Interviewer: The target is an EthD domain-containing protein from Pseudomonadota: MSASLVILATRPPEWSREQFTTWWRSEHADYAKKLPGLAAYRHGEVTFDYDHPEGPAWDGHAVLTFASREVLDAALRSPEWAAAVAHVGKMKGKRIALITDEVDLLARTTR

The starting antibody Fv, numbered sequentially along each chain, is: VH: QVQLVQSGAEVKKPGSSVKVSCKASGYTFTKYLMHWVRQAPGQGLEWMGWIYPEDDNDQYNEKFKGRVTITADKSTSTAYMELSSLRSEDTAVYYCARIHHEASYWGQGTTVTVSS VL: DIQMTQSPSSLSASVGDRVTITCKASQNIRDFLAWYQQKPGKAPKSLISSASKLQSGVPSRFSGSGSGTDFTLTISSLQPEDFATYFCQQLWDGITTFGQGTKVEIK

This is the structural model for those sequences.
């Protein structure tokens, strides 16, 4: 039912992890928050990478949740999405983006 | 209909500045990035920078950093590009463009000639 | 910056020929690729967005394909009005970049 955009990102080499996290959660988040139909928006900072003990392959992830795949697809065609993409290009890190269907396996039929 | 109408041609001396305007109509000006792109005679397209009129955030091509300023006036739905310390190699057609993944719209172009 | 490399830089063709122009990105840009046609003295005209989406008013002889790093613009049967320069453009990051252009000339 819900569809989410899941993003993994790295910081540019000249940035510290703190600079990246601050920028991503503040300046960039203001762009992402404007996406039409956005229902939930969460970030995670990578603090350890089990496959890369010398240093994480990714610095963080974001999950942007929409009521349906159709709402998500409309958001990705919006001018707000284009502005967010342009803004993320300023930090010049790498990213991947995945579309997922999410199921909460611990959810109950309660409030 | 989306329209981008630019100011007229300019002839400038080396060392001076030029400011080109781009009046937008037919869409919500603050929702879209406005880009500036130039094309020297016989050459390809060269991106100069963008502005997001919503918050005046901008980014410039490093080649022009320090010489280019892109601004927007929300009240008139007009974007501006100012290029300073002009050189003969800045002779080009300057375009504003609303560039978007789904569709892009271009101004008619403004010829700037820099000659001594 | 993401580099966009077009091939060929120029080509000569006759009316009716099938023309293929390629564009290679230096990194994965998904389908964030546009194609433009430009005639002398004119602003670029959008042909293809999202790698393969034909823009309104563009003849069906134009098509685009590809994703990731390798993209193709095809003109299935070249017409006299198609003699022009063609550009690709990446839209994946905030620094949009263009290919160097492909000039299509009459043979």
């Amino acid at each position: 039912m819900s569809a989410s955009l899941v993003i993994l990102a790295t910081r540019p080499p000249e940035w510290s992890r703190e600079q990246f996290t601050t920028w991503w959660r503040s300046e960039h988040a203001d762009y992402a928050k404007k996406l039409p139909g956005l229902a939930a928006y969460r970030h995670g900072e990578v603090t350890f990478d089990y496959d890369h003990p010398e240093g994480p392959a990714w610095d963080g992830h974001a999950v942007l949740t929409f009521a349906s795949r159709e709402v998500l697809d409309a958001a990705l065609r919006s001018p707000e999405w284009a502005a967010a993409v342009a803004h993320v290009g300023k930090m010049k890190g790498k990213r991947i983006a995945l579309i997922t269907d999410e199921v909460d396996l611990l959810a109950r039929t309660t409030r | 209909q989306v329209q981008l109408v630019q100011s007229g041609a300019e002839v400038k001396k080396p060392g001076s500045s030029v400011k080109v305007s781009c009046k937008a109509s037919g869409y919500t000006f603050t929702k879209y990035l406005m880009h500036w792109v130039r094309q020297a005679p016989g050459q390809g397209l060269e991106w100069m920078g963008w502005i997001y009129p919503e918050d005046d955030n901008d980014q410039y091509n490093e080649k022009f950093k320090g010489r280019v300023t892109i601004t927007a006036d929300k009240s008139t739905s007009t974007a501006y590009m100012e290029l300073s310390s002009l050189r003969s190699e800045d002779t080009a057609v300057y375009y504003c463009a609303r560039i978007h993944h789904e569709a892009s719209y271009w101004g008619q172009g403004t010829t700037v000639t820099v000659s001594s | 910056d993401i580099q966009m490399t077009q091939s060929p830089s120029s080509l000569s063709a006759s009316v009716g020929d099938r023309v293929t122009i390629t564009c290679k990105a230096s990194q994965n840009i998904r389908d964030f690729l546009a194609w433009y046609q430009q005639k002398p003295g004119k602003a670029p005209k959008s042909l293809i967005s999202s790698a393969s989406k034909l823009q309104s008013g563009v003849p069906s002889r134009f098509s685009g394909s590809g994703s990731g790093t390798d993209f193709t613009l095809t003109i299935s049967s070249l017409q006299p009005e198609d003699f022009a320069t063609y550009f690709c453009q990446q839209l994946w990051d905030g620094i949009t970049t263009f290919g160097q252009g492909t000039k299509v000339e009459i043979k």

Where does it sit?

Designer: On a mostly helical surface, including target Tyr31 and the stretch from Arg77 to Lys90. Every structure and binding effect here is predicted, not measured.

Interviewer: What comes of heavy-chain p.Tyr32Leu/p.Asp55Glu with light-chain p.Leu91Pro?

Designer: It ranks far lower than the start. Originally, heavy-chain Tyr32 rests against target Pro79, Asp55 hydrogen-bonds to target Tyr31, and light-chain Leu91 grazes target Val85. The variant has no reliable pose, so blame cannot be assigned.

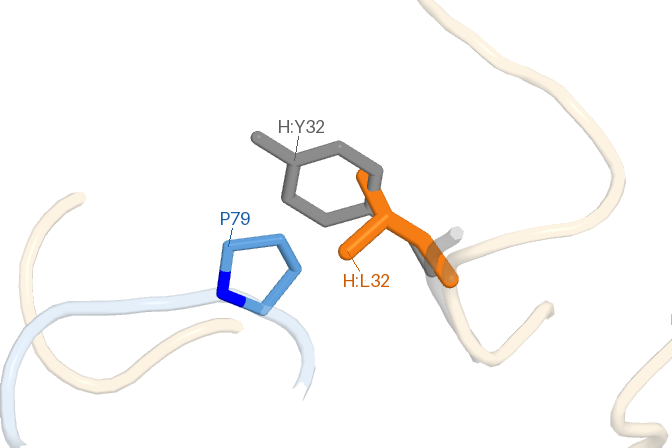
Heavy-chain p.Tyr32Leu near target Pro79, overlaid on the earlier pose, with the old side chain gray, the new orange and the target blue. Each close-up shows one of several predicted models, with close polar atoms joined by dashes; a bond that most other predictions lack is treated as absent in the text.

Interviewer: And that heavy-chain pair, p.Tyr32Leu/p.Asp55Glu, with light-chain p.Gly94Ile?

Designer: This also scores far below the start. Gly94, in CDR-L3, skims target Val85, Ala86 and Gly89, and the variant cannot be placed confidently. The shared pair is suspect, though isoleucine might also crowd the target.

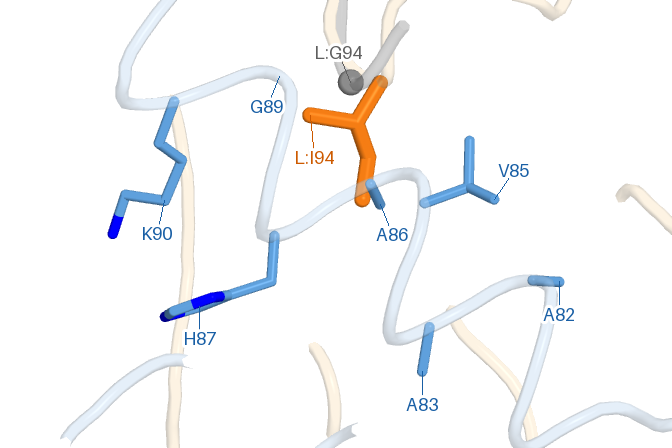
Light-chain p.Gly94Ile, overlaid on the earlier pose, near target Val85, Ala86 and Gly89.

Interviewer: What about heavy-chain p.Tyr52Thr with light-chain p.Ile95Asp?

Designer: It is predicted to bind far worse. Tyr52 lies against target Tyr31 and Ala83, and Ile95 against target Lys92. Both substitutions remove nonpolar surface, but with no dependable pose their effects are inseparable.

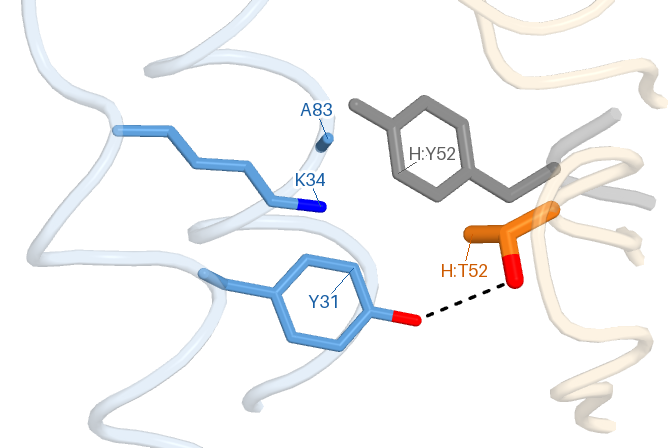
Heavy-chain p.Tyr52Thr with target Tyr31, Lys34 and Ala83.

Interviewer: Light-chain p.Arg30Lys/p.Gly94Lys?

Designer: That ranks far lower. Arg30, in CDR-L1, only brushes target Arg95, Ile96 and Ala97, and lysine keeps its charge. The variant's pose is uncertain, but adding a long, charged chain at 94 is the more drastic change.

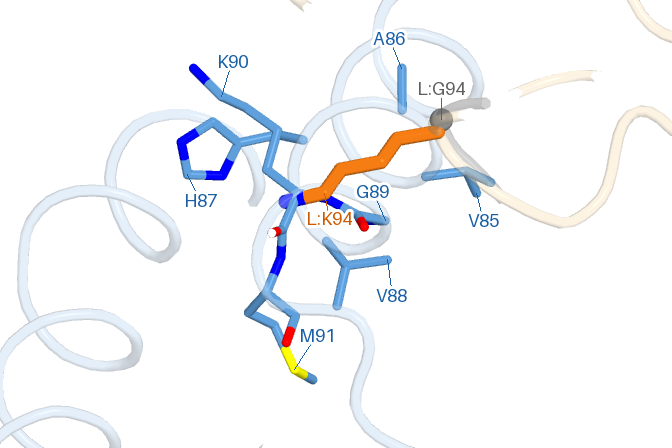
Light-chain p.Gly94Lys, overlaid on the earlier pose, near target Val85, Ala86, Gly89 and Lys90.

Interviewer: And light-chain p.Arg30Lys with heavy-chain p.Tyr52Phe?

Designer: It scores level with the start, which remains the current lead. Phe52 keeps the packing on target Tyr31 and Ala83, and Lys30 grazes target Ala97. Heavy-chain Glu54 gains a salt bridge to target Lys34, while light-chain Asp1 loses one to target Lys92. Since Lys30 is tolerated here, Lys94 probably caused the previous drop.

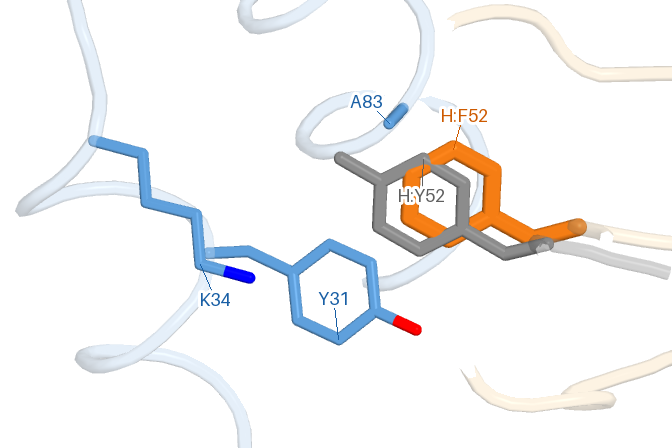
Heavy-chain p.Tyr52Phe with target Tyr31, Lys34 and Ala83.

Interviewer: How does heavy-chain p.Lys31Leu/p.Gln59Lys with light-chain p.Gly94Phe fare?

Designer: It is predicted to bind far more weakly. In the current lead, Lys31 touches target Pro79 and Gln59 touches target Lys90. No trustworthy pose emerges. Lys59 might repel that lysine, and Phe94 might not fit, but neither is tested alone.

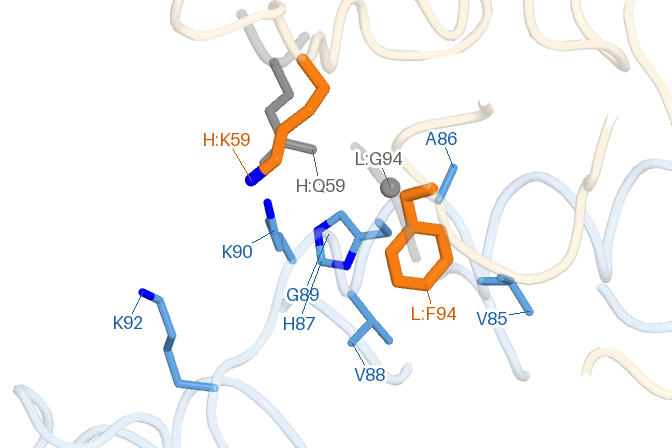
Light-chain p.Gly94Phe and heavy-chain p.Gln59Lys near target Ala86, Gly89 and Lys90.

Interviewer: What does heavy-chain p.Trp50Val do?

Designer: It ranks higher and becomes the current lead. Trp50, in CDR-H2, presses on target Ala86 and Lys90, whereas valine makes no lasting contact. Heavy-chain Asn57 and Asp58 lose their hydrogen bonds to the target, but heavy-chain Leu33 gains packing on target Ala82, and His101 on target Arg77. Removing the bulky ring may let the loops settle better against the helices.

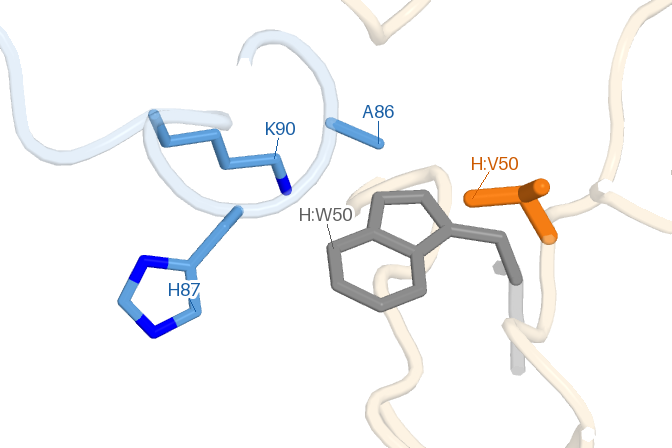
Heavy-chain p.Trp50Val with target Ala86, His87 and Lys90.

Interviewer: From there, heavy-chain p.His100Asp/p.His101Thr with light-chain p.Trp92Leu?

Designer: This is predicted to bind better, and all three carry forward. In CDR-H3, Asp100 gives up histidine's hydrogen bonds to the backbone of target Arg77 and Ser78, while Thr101 still leans on Arg77. Light-chain 92 trades a glancing contact with target Val85 for one with Trp81. Heavy-chain Asn57 now packs against target His87 and Lys90, and Asp58 forms a salt bridge with Lys90. That may help, but no single substitution can be credited.

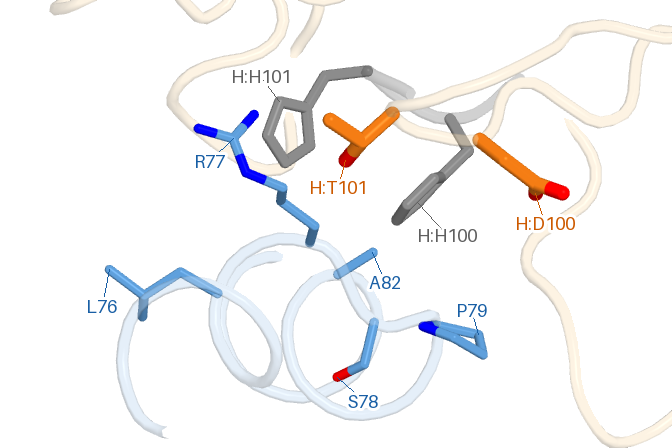
Heavy-chain p.His100Asp/p.His101Thr near target Arg77, Ser78 and Pro79.

Interviewer: Heavy-chain p.Tyr52Asn?

Designer: It ranks about the same, so Tyr52 stays. Asparagine only just reaches target Tyr31 and Ala83, suggesting that the ring's packing is dispensable here.

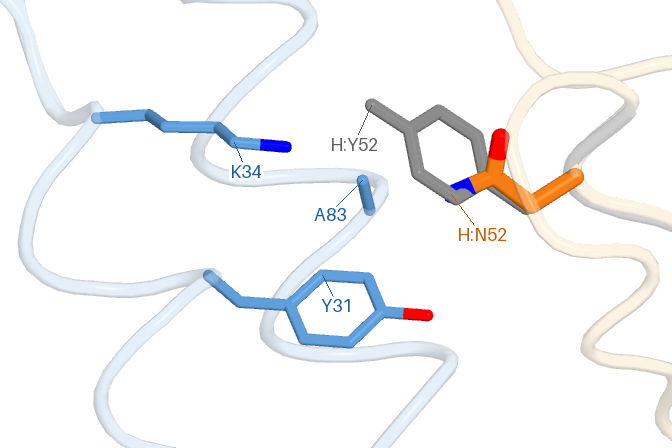
Heavy-chain p.Tyr52Asn with target Tyr31, Lys34 and Ala83.

Interviewer: And heavy-chain p.Gln59Tyr?

Designer: Predicted binding is essentially unchanged, and Gln59 stays. Glutamine hydrogen-bonds to the backbone of target Gly89, while tyrosine lies across Gly89 and Lys90. The added packing may offset the lost bond.

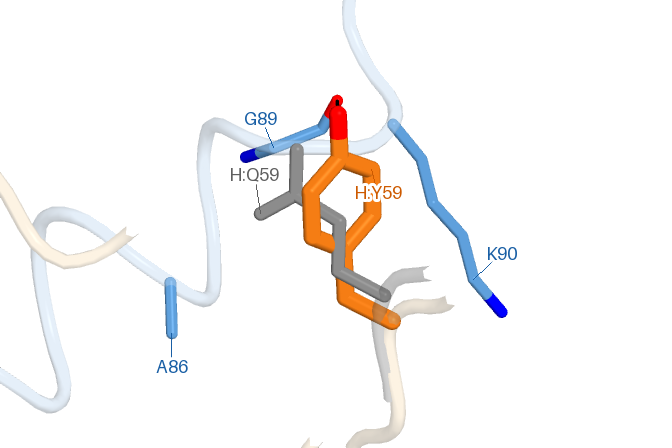
Heavy-chain p.Gln59Tyr with target Ala86, Gly89 and Lys90.

Interviewer: What about light-chain p.Leu92Phe/p.Ile95Pro?

Designer: The pair is predicted to bind more tightly and becomes the current lead. Neither new residue holds a target contact. However, light-chain Asp93 gains a salt bridge to target Arg95, and heavy-chain Gln59 bonds to the backbone of target Ala86, while heavy-chain Asn57 and Asp58 release target Lys90. Proline restricts the backbone, so a reshaped CDR-L3 is plausible, though either substitution could be responsible.

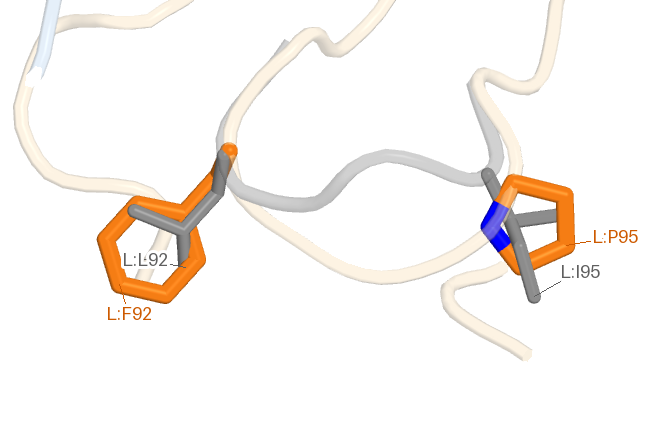
Light-chain p.Leu92Phe/p.Ile95Pro, with no target residue close enough to be drawn.

Interviewer: Heavy-chain p.Lys31Leu/p.Tyr32Trp?

Designer: It scores far below the current lead. Both original CDR-H1 residues pack against target Pro79, and the variant finds no convincing pose. Every trial altering either fares badly, though always with other substitutions present.

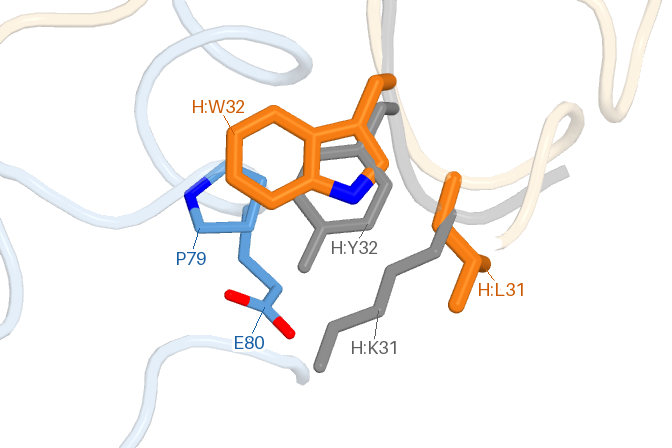
Heavy-chain p.Lys31Leu/p.Tyr32Trp near target Pro79 and Glu80.

Interviewer: And heavy-chain p.Asp55Trp?

Designer: Alone, it ranks far lower. Aspartate's hydrogen bond to target Tyr31 disappears, tryptophan finds no stable partner, and the pose shifts. A short hydrogen-bond acceptor seems to suit this spot, which would also fit the earlier results with the longer glutamate.

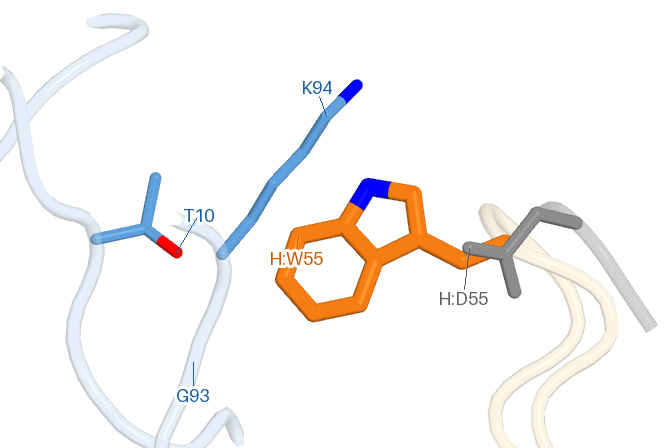
Heavy-chain p.Asp55Trp near target Thr10, Gly93 and Lys94, with the old binder overlaid on the new pose.

Interviewer: What happens with light-chain p.Phe32Trp?

Designer: It is predicted to bind far worse. Phe32 packs against target Leu76 and Arg77, while tryptophan touches Leu76 and Trp81 instead. Light-chain Arg30 no longer sits near the like-charged target Arg77, yet that brings no rescue. The smaller ring apparently fits against Arg77 better.

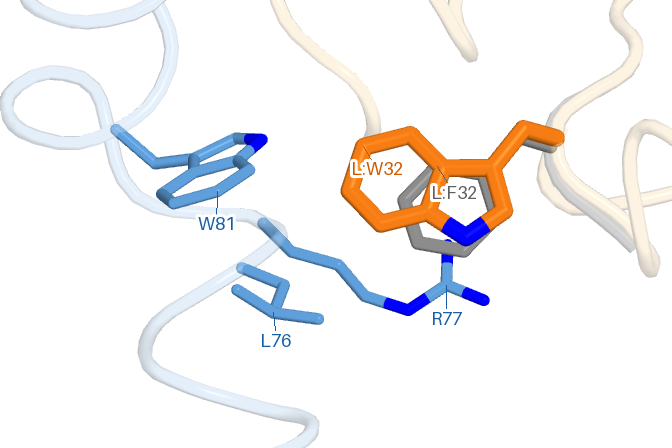
Light-chain p.Phe32Trp with target Leu76, Arg77 and Trp81.

Interviewer: Heavy-chain p.Tyr52Pro with light-chain p.Arg30Ala?

Designer: That scores far below the current lead. Pro52 loses target Tyr31 and Ala83. Ala30 escapes the positive charges of target Arg69 and Arg77 but forfeits a salt bridge to Asp73. Heavy-chain Leu33 and Gln59 also lose target Ala86. Since asparagine is tolerated at 52, loop distortion by proline or the missing salt bridge seems likelier than the missing ring.

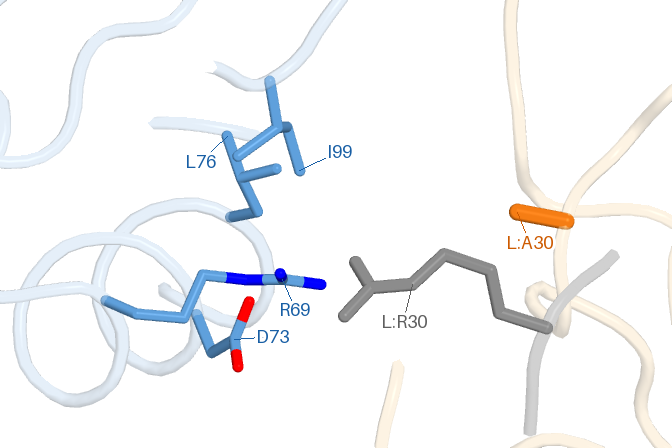
Light-chain p.Arg30Ala with target Arg69, Asp73, Leu76 and Ile99.

Interviewer: And heavy-chain p.Gln59Trp with light-chain p.Phe32Trp?

Designer: Predicted binding is far weaker. Trp59 spreads over target Tyr31, Ala86, His87 and Lys90 but loses the backbone bond to Ala86. Trp32 again leaves target Arg77, and light-chain Arg30 and Asp31 lose their salt bridges to target Asp73 and Arg77, respectively. Trp32 is damaging alone, so Trp59 need not be at fault.

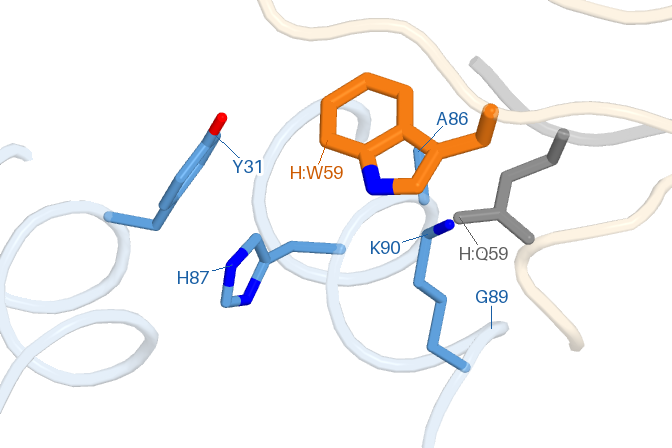
Heavy-chain p.Gln59Trp with target Tyr31, Ala86, His87, Gly89 and Lys90.

Interviewer: What about heavy-chain p.Thr101Asp with light-chain p.Arg30Ile/p.Phe32Met?

Designer: It ranks far lower. Asp101 gains a salt bridge to target Arg77, but neighboring Glu102 loses its own. Ile30 cannot pair with target Asp73, and Met32 merely brushes target Leu76 and Trp81. The salt bridge just changes hands, so the light-chain losses may dominate.

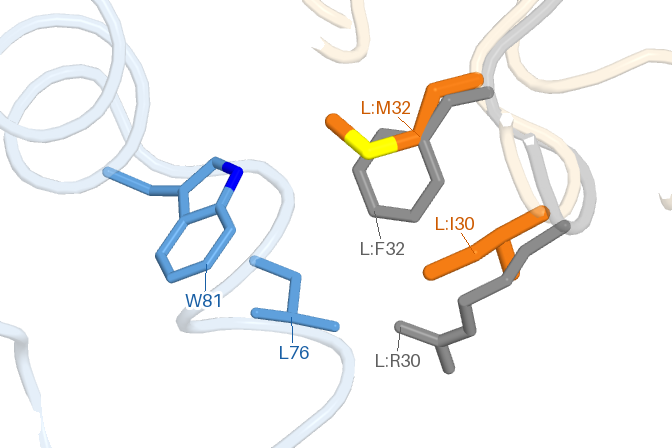
Light-chain p.Arg30Ile/p.Phe32Met near target Leu76 and Trp81, with the old binder overlaid on the new pose.

Interviewer: Which design is best overall?

Designer: The one carrying heavy-chain p.Trp50Val/p.His100Asp/p.His101Thr and light-chain p.Trp92Phe/p.Ile95Pro. It ranks far higher than the start, with a confidently modelled interface.

Its sequence is: VH: QVQLVQSGAEVKKPGSSVKVSCKASGYTFTKYLMHWVRQAPGQGLEWMGVIYPEDDNDQYNEKFKGRVTITADKSTSTAYMELSSLRSEDTAVYYCARIDTEASYWGQGTTVTVSS VL: DIQMTQSPSSLSASVGDRVTITCKASQNIRDFLAWYQQKPGKAPKSLISSASKLQSGVPSRFSGSGSGTDFTLTISSLQPEDFATYFCQQLFDGPTTFGQGTKVEIK

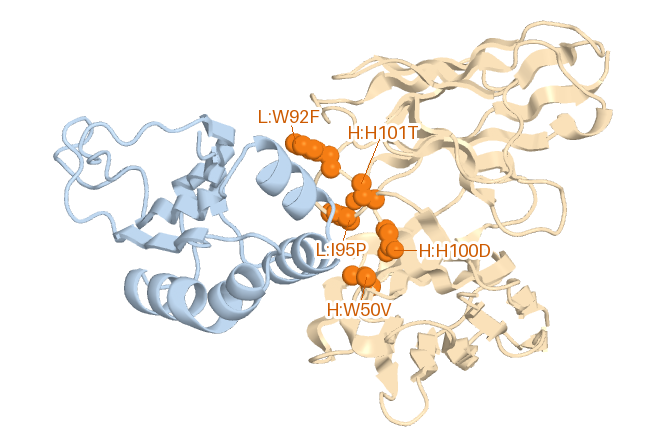
The final complex, target pale blue and binder pale orange, with side chains that differ from the start as orange spheres.

Interviewer: So what does this target want from a binder?

Designer: The predictions favor surrounding target Arg77 with acidic, polar and packing partners: heavy-chain Thr101 and Glu102, and light-chain Asp31, Ser50 and Phe32, whose ring also covers target Leu76. Light-chain Arg30 and Asp93 supply opposite charges for target Asp73 and Arg95.

On the heavy chain, they favor Lys31 and Tyr32 against target Pro79, nonpolar Leu33 over target Ala82, Ala83 and Ala86, and a short acceptor at 55 for target Tyr31. Valine beats tryptophan at 50, while 52 tolerates phenylalanine or asparagine and 59 tolerates tyrosine.

Avoid tryptophan at heavy-chain 55 or light-chain 32. On evidence from combined substitutions only, be wary of enlarging light-chain Gly94, removing the charge at light-chain 30, or placing proline or threonine at heavy-chain 52. Judge the whole interface, because the predicted gains come with new contacts at residues that are themselves unchanged.